# Designing a nanobody against a muconolactone isomerase domain protein

The target is a muconolactone isomerase domain-containing protein from Gammaproteobacteria.

Target sequence: MLYLLDVQIDYNAIGDRMDELMPAEWEQTEAMIRSGKLLGLWRKANAKGVVAVWDMADHVALNEQIRKMPLYPYMSQVEVVPLVPHPRYPEFAQAAAGLRERISEEE

Starting nanobody, numbered sequentially along the chain: EVQLVESGGGLVQAGGSLRLSCAASGSLFGIFVIGWYRQAPGKQRVVVASIIGGVLPLYSNSVKGRFTISRDNAKNTVYLQMNSLKPEDTAVYYCWLMKESGEKYWGQGTQVTVSS

In silico complex, binder last:
């Protein structure tokens, strides 16, 4: 199931743990890329967080993965929008899947 | 490799001001965070101020309203303007950065001493 996540991160609250938590967050993010669970990731232009597209089994799996992220205690806001492929243009979702397969093969 | 060179430290009276500079050189692609830590005598290094993603300044509570971090991208230099200095600001100030790769780099540090 597809989900858009709009995440705000309180980097100031991370403080001295930046050098520990950011590499741990990136390691978890890379695991999600390799497993095909992360279809898109953008840093907000104001640097206050990220926008992501996740492919998760269901709403429970979605919430469990959010809570497992190293930065979860510092996510000051998480907005979740469930998505379906656009019914007129379903092929756009297939382009994202092709990119995901290419990334997995580079492992 | 990245090299960080701090300057602008010294002795100053309480209530005075200093401006620290950190000149960055080498492989400067993909910087996630750049900023300043300080280490007071007998204490651990703590964050003072940083810039996330080249645009978002952050400050510890102890320096908010007194210190300003800024960046000159043309010179690859980060500044810490320190105003209303207090004796408790006495520390070695280190420039620090972390790349998007997770690689971390530290400067050698510059001493700031604030006399009462």
């Amino acid at each position: 199931m597809l989900y858009l996540l709009d995440v705000q991160i309180d980097y100031n609250a991370i403080g001295d743990r930046m050098d520990e938590l950011m590499p741990a967050e990136w390691e978890q993010t890379e695991a999600m890329i390799r497993s095909g669970k992360l279809l898109g990731l953008w840093r907000k232009a104001n640097a206050k967080g990220v926008v992501a597209v996740w492919d998760m089994a269901d709403h429970v799996a979605l919430n469990e993965q959010i809570r497992k992220m190293p930065l979860y205690p510092y996510m000051s806001q998480v907005e979740v929008v469930p998505l379906v492929p656009h019914p007129r243009y379903p092929e756009f979702a297939q382009a994202a899947a092709g990119l995901r397969e290419r990334i997995s093969e580079e492992e | 490799e990245v090299q960080l060179v701090e300057s602008g430290g010294g002795l100053v009276q309480a209530g005075g001001s200093l401006r620290l500079s950190c000149a960055a050189s080498g492989s400067l692609f993909g910087i996630f965070v750049i900023g300043w830590y300080r280490q007071a005598p007998g204490k651990q290094r703590v964050v003072v101020a940083s810039i996330i993603g080249g645009v978002l300044p952050l400050y510890s509570n102890s320096v908010k309203g007194r210190f300003t971090i800024s960046r000159d991208n043309a010179k690859n230099t980060v500044y810490l303007q320190m105003n209303s200095l207090k004796p408790e600001d006495t520390a070695v100030y280190y420039c620090w950065l972390m790349k998007e790769s997770g690689e971390k780099y530290w400067g050698q540090g510059t001493q700031v001493t604030v006399s009462s």

All structures and binding outcomes here are computed predictions, and none has been measured.

## W to Y at position 96

What happens when a tryptophan in the binder's CDR3 becomes tyrosine?

Result: The candidate is a poorer predicted binder than the starting design. W96 rests against the target's helical M18 and D19, whereas Y96 hydrogen-bonds to D19 and leaves M18. Binder K104 gains a salt bridge to D19, but binder M98 loses target M22 and P23. The new polar links apparently cannot repay the lost packing.

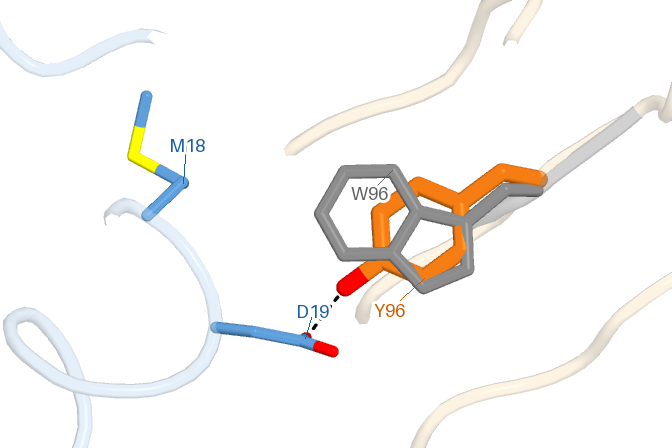
W to Y at position 96 beside target M18 and D19, with the old side chain gray, the new one orange and target residues blue. Dashes in these pictures mark polar contacts in a single prediction; the discussion ignores those that don't recur across predictions.

## L to E at position 56

How does an acidic side chain fare at this CDR2 position?

Result: The change is predicted to be severely damaging. L56 lies against A47 and K48 in a target loop, while E56 leaves the binder without a reliable placement. A nearby lysine might seem to invite glutamate, but this contact probably depends on nonpolar surface, which lysine's long stem also offers.

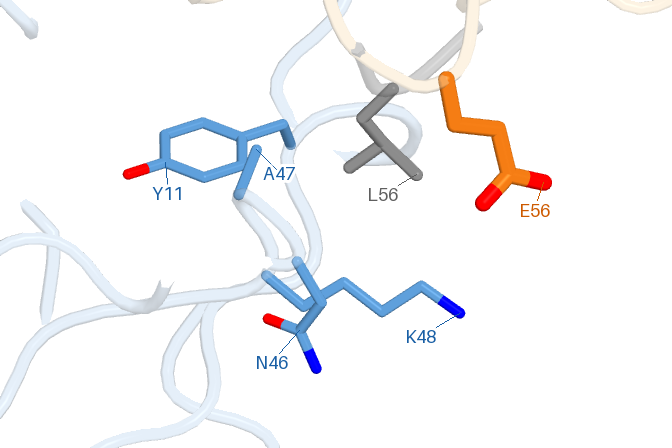
L to E at position 56, with target Y11, N46, A47 and K48.

## L to P at position 56

What about proline in the same place?

Result: Proline is predicted to destabilize the complex greatly, and no dependable binding arrangement emerges. It lacks leucine's reach toward target A47 and K48 and restricts the backbone, either of which could explain the loss.

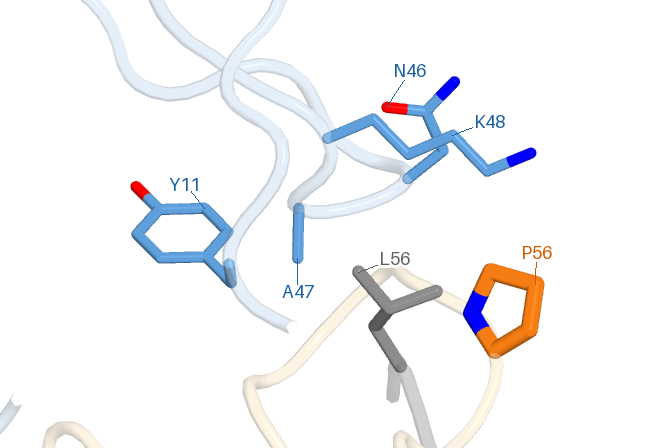
L to P at position 56, laid onto the earlier design's pose, with target Y11, N46, A47 and K48.

## V to K at position 55, L to F at 58 and Y to W at 59

What do three larger side chains do to CDR2?

Result: This candidate is a far poorer predicted binder, with an uncertain position on the target. Beforehand, V55 grazes the target's A45–A47 loop, L58 sits against Y11 and N12, and Y59 makes a backbone hydrogen bond to N12. Crowding is plausible, but no single change can be blamed.

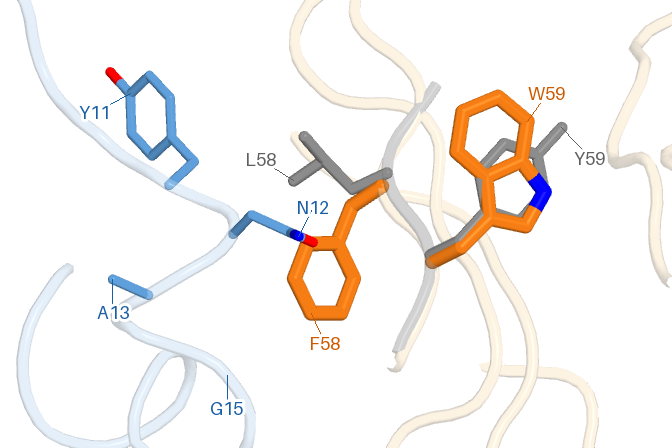
L to F at position 58 and Y to W at 59, laid onto the earlier design's pose, with target Y11, N12, A13 and G15.

## K to L at position 99

Does removing this positive charge from CDR3 matter?

Result: The change is predicted to be tolerated, scarcely altering the outcome. Lysine and leucine both merely brush target W26, which probably explains the indifference, although binder M98 loses its contact with target M18. The starting design remains the best design so far.

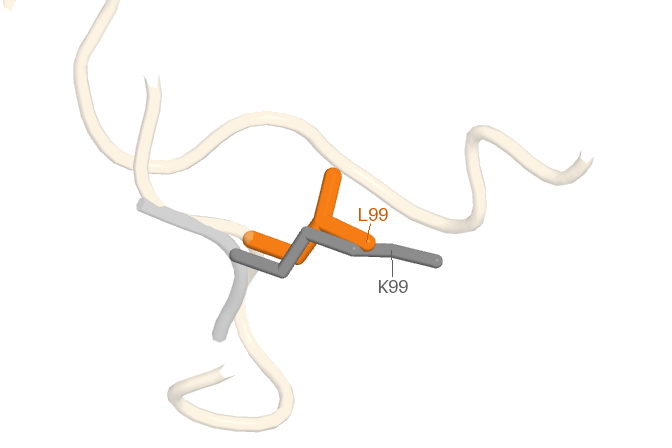
K to L at position 99, with no target residue close enough to be drawn.

## I to A at position 52, L to V at 56 and Y to F at 59

What follows from trimming three CDR2 side chains?

Result: The combination is predicted to be highly damaging, and the binder cannot be placed with confidence. I52 normally meets target Y11, and L56 meets A47 and K48, so shortening both may leave gaps. Phenylalanine could in principle keep Y59's backbone bond to target N12, but the three effects are not separated.

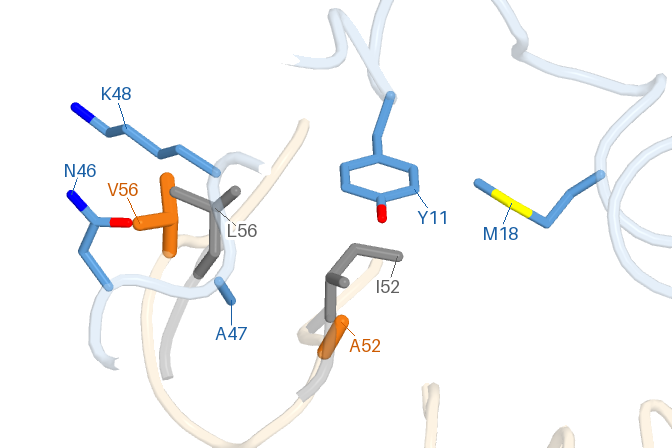
L to V at position 56 and I to A at 52, laid onto the earlier design's pose, with target Y11, M18, N46, A47 and K48.

## W to L at position 96

Can an aliphatic side chain stand in for the binder's tryptophan?

Result: Leucine gives a much poorer predicted binder, with no trustworthy model of the complex. Tyrosine also falls short here, though by less, suggesting that the surface at target M18 and D19 favors tryptophan's broad ring system over hydrophobicity alone.

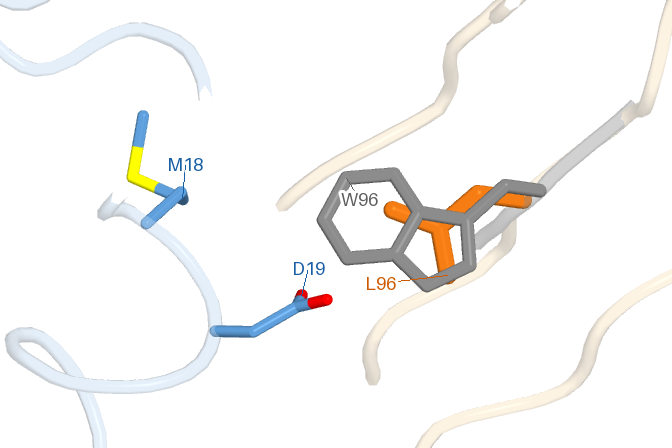
W to L at position 96, with target M18 and D19.

## V to L at position 55

What does one extra carbon do at the edge of the CDR2 contact?

Result: The change is predicted to destabilize the complex. V55 lightly touches target A45, N46 and A47, whereas L55 skims only A45. Binder I52 gains target M18, yet the design is worse overall. Compact valine may suit this loop better, though such faint contacts explain little.

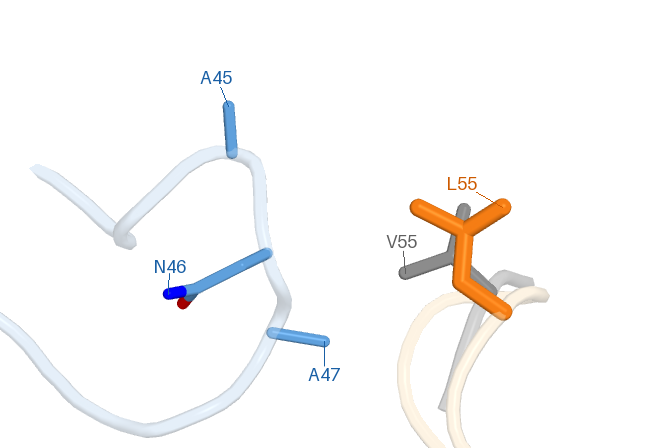
V to L at position 55, with target A45, N46 and A47.

## I to L at position 52

Does moving a side-chain branch in CDR2 make a difference?

Result: The change is predicted to be advantageous. I52 contacts target Y11, while L52 keeps Y11 and also reaches M18, although binder F32 loses Y11. Leucine's shape may fit these hydrophobic helical residues better. L52 is carried forward in the best design so far.

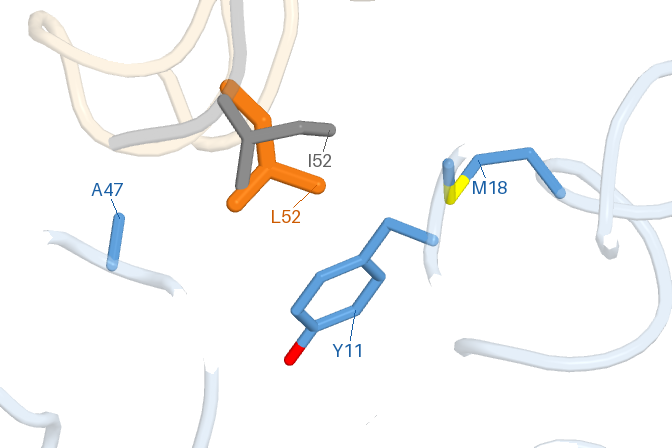
I to L at position 52, with target Y11, M18 and A47.

## L to V at position 58

How does a shorter side chain fare at this CDR2 site?

Result: This candidate is a far poorer predicted binder than the best design so far. V58 still meets target Y11 and N12, as leucine does, while binder V55 loses its hold on target N46. A subtle shift of CDR2 is possible, but the contacts do not account for so large a drop.

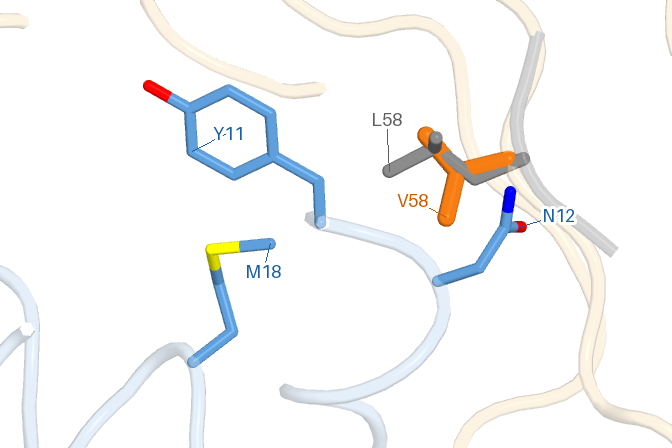
L to V at position 58, with target Y11, N12 and M18.

## F to S at position 29, V to I at 33 and K to L at 99

What happens when two CDR1 changes join one in CDR3?

Result: Together they are predicted to stabilize the complex, and all three enter the best design so far. Position 29 has no consistent target contact before or after, I33 meets target M18 as V33 does, and position 99 still only grazes W26. Binder L52 loses M18.

Isoleucine might cover the methionine more fully, but the contacts do not explain the gain. L99 alone is neutral in the starting design, and neither CDR1 change is tested separately.

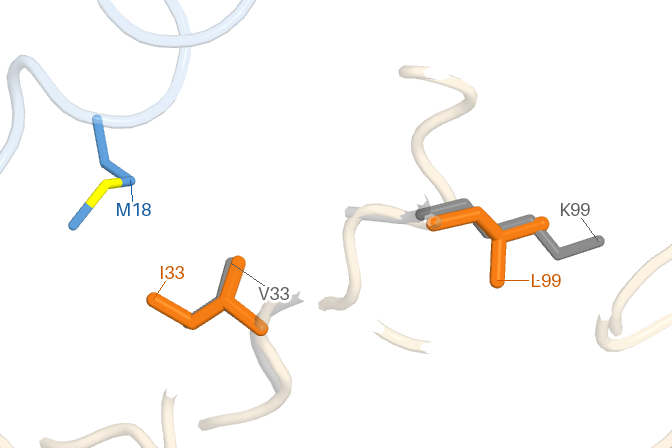
V to I at position 33 and K to L at 99, with target M18.

## F to I at position 32

Does this CDR1 position need an aromatic ring?

Result: Isoleucine is predicted to be very damaging, leaving no credible placement for the binder. F32 bridges the target's helical M22 and W26 and the strand residue R43. A flat ring suits methionine, tryptophan and arginine neighbors alike, and a smaller, branched side chain probably cannot span them.

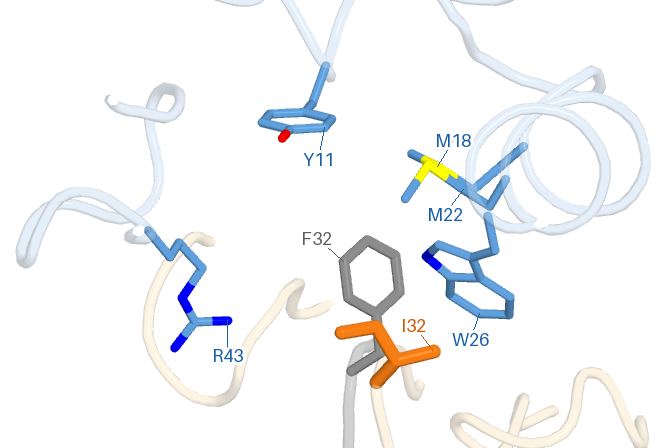
F to I at position 32, with target Y11, M18, M22, W26 and R43.

## L to N at position 58, Y to F at 59 and G to L at 102

How do two CDR2 changes combine with a new side chain in CDR3?

Result: The complex is predicted to be strongly destabilized, and its geometry becomes uncertain. N58 puts a polar group where leucine meets target Y11 and N12. F59 drops a hydroxyl from the residue whose backbone bonds to N12, and L102 adds bulk where glycine just brushes target W26. Any of these could contribute.

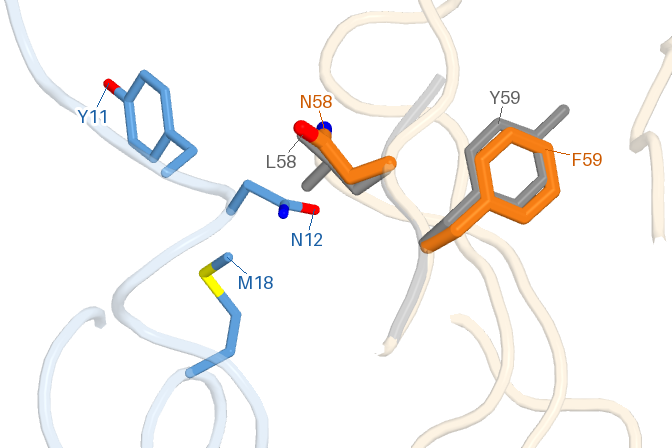
L to N at position 58 and Y to F at 59, laid onto the earlier design's pose, with target Y11, N12 and M18.

## L to I at position 58

Can leucine's isomer take its place here?

Result: The candidate is a poorer predicted binder. L58 touches both target Y11 and N12, while I58 keeps only N12. Valine retains both and fares worse still, so leucine's exact shape seems to matter more than simply reaching Y11.

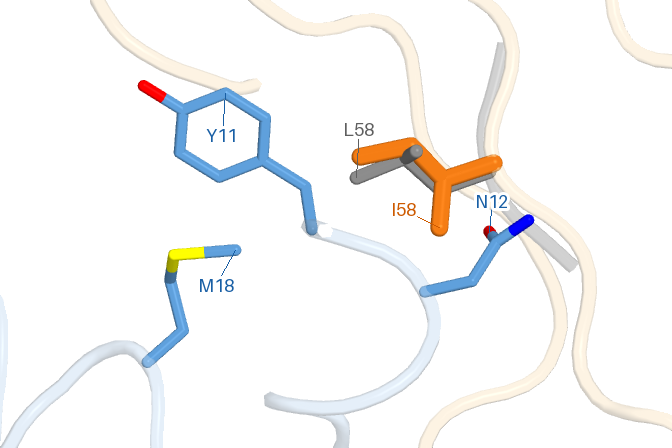
L to I at position 58, with target Y11, N12 and M18.

## L to V at position 52, L to I at 56 and E to R at 100

What comes of reshaping two CDR2 leucines while reversing a CDR3 charge?

Result: The set is predicted to be severely damaging, with no reliable fit to the target. E100 forms a salt bridge with target R43, which arginine would be expected to repel. However, L52's contact with target Y11 and L56's with A47 and K48 are also at stake, so charge may not be the whole cause.

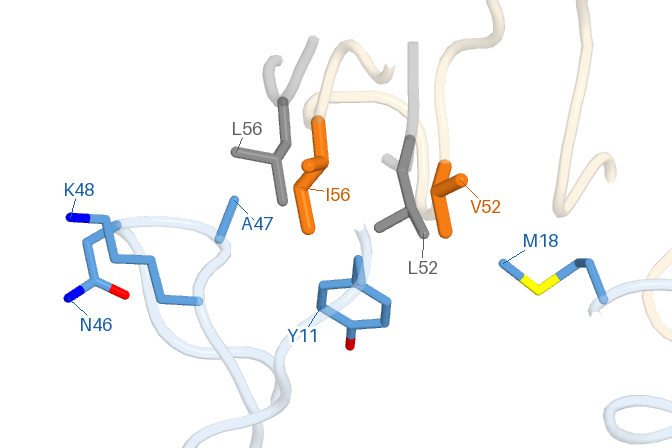
L to I at position 56 and L to V at 52, with target Y11, M18, N46, A47 and K48.

## F to L at position 32, L to M at 99 and E to Q at 100

How does the binder respond to these changes in CDR1 and CDR3?

Result: It becomes a much poorer predicted binder, and its placement is unresolved. L32 removes the ring facing target M22, W26 and R43, while neutral Q100 cannot form the salt bridge to R43. Both seem likelier causes than position 99, which hardly reaches target W26, but none is isolated.

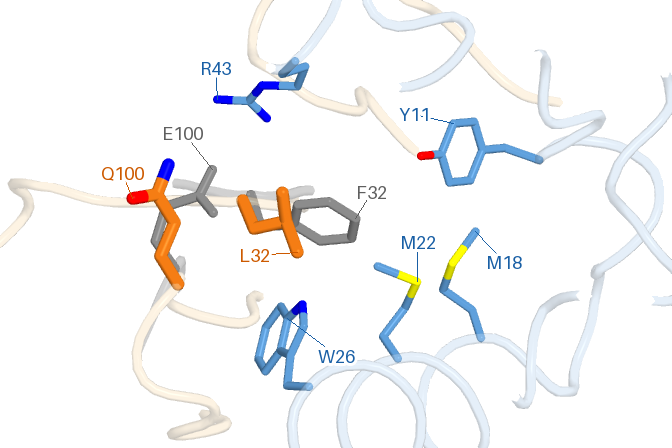
F to L at position 32 and E to Q at 100, with target Y11, M18, M22, W26 and R43.

## F to E at position 32, L to F at 58 and E to D at 100

What if two acidic residues are offered near target R43, along with a ring in CDR2?

Result: This combination is predicted to destabilize the complex greatly, and no convincing arrangement is found. E32 brings charge to the site beside hydrophobic target M22 and W26, D100 has less reach toward R43, and F58 replaces the leucine against Y11 and N12. Their individual costs are unknown.

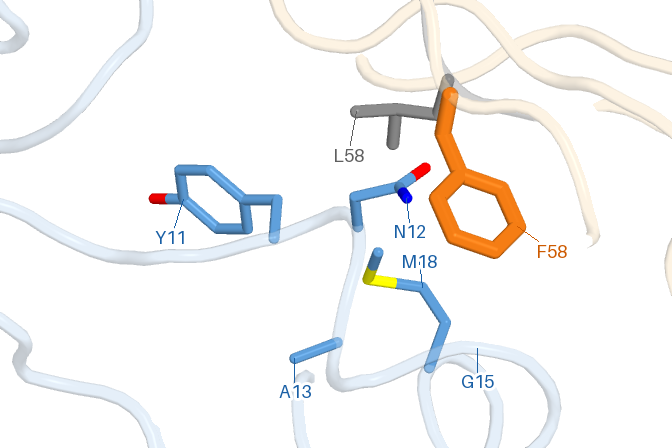
L to F at position 58, laid onto the earlier design's pose, with target Y11, N12, A13, G15 and M18.

## L to Y at position 58

How does a tyrosine on the binder fare next to the target's Y11?

Result: The change is predicted to be highly damaging. Y58 keeps leucine's contact with target N12 but loses Y11, and binder Y59 loses its backbone hydrogen bond to N12. The ring may displace this stretch of CDR2. With valine and isoleucine also worse, the site appears sensitive to both size and branching.

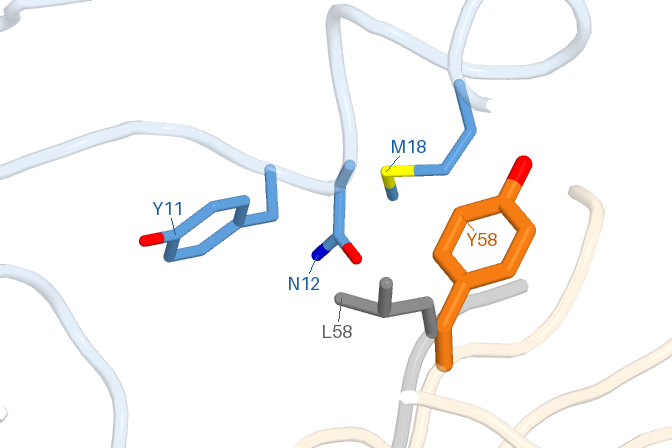
L to Y at position 58, with target Y11, N12 and M18.

## The final design and what the target wants

The best design overall carries F to S at position 29, V to I at 33, I to L at 52 and K to L at 99. It is a far better predicted binder than the start, with a confidently modelled interface.

Final sequence: EVQLVESGGGLVQAGGSLRLSCAASGSLSGIFIIGWYRQAPGKQRVVVASILGGVLPLYSNSVKGRFTISRDNAKNTVYLQMNSLKPEDTAVYYCWLMLESGEKYWGQGTQVTVSS

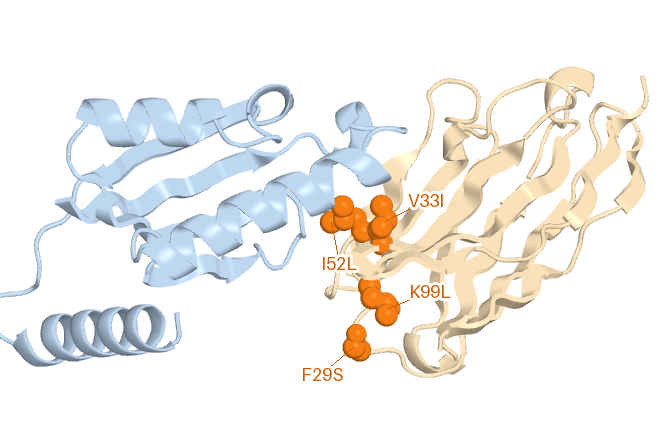
The whole final complex, with the target pale blue, the binder pale orange and side chains that differ from the start as orange spheres.

The predictions favor broad hydrophobic coverage of the target's helical surface. Binder F32 supplies a ring against M22, W26 and R43, W96 and I33 cover M18, and M98 lies along D19, P23 and W26. In CDR2, leucine is the preferred shape at position 52 against target Y11, at 56 against A47 and K48, and at 58 against Y11 and N12, with a compact valine at 55 beside N46.

Polar contacts complete the modelled interface. Binder E100 pairs with target R43 and K104 with D19, while backbone hydrogen bonds join framework V47 to target D16 and Y59 to N12. These look worth keeping, though no single change tests them directly. Position 99 accepts lysine or leucine.

The predictions argue against shrinking the aromatic side chains at 32 and 96, placing glutamate or proline at 56, lengthening 55, or altering leucine 58. Above all, they favor closely fitted nonpolar side chains, for which even an isomer may be a poor substitute.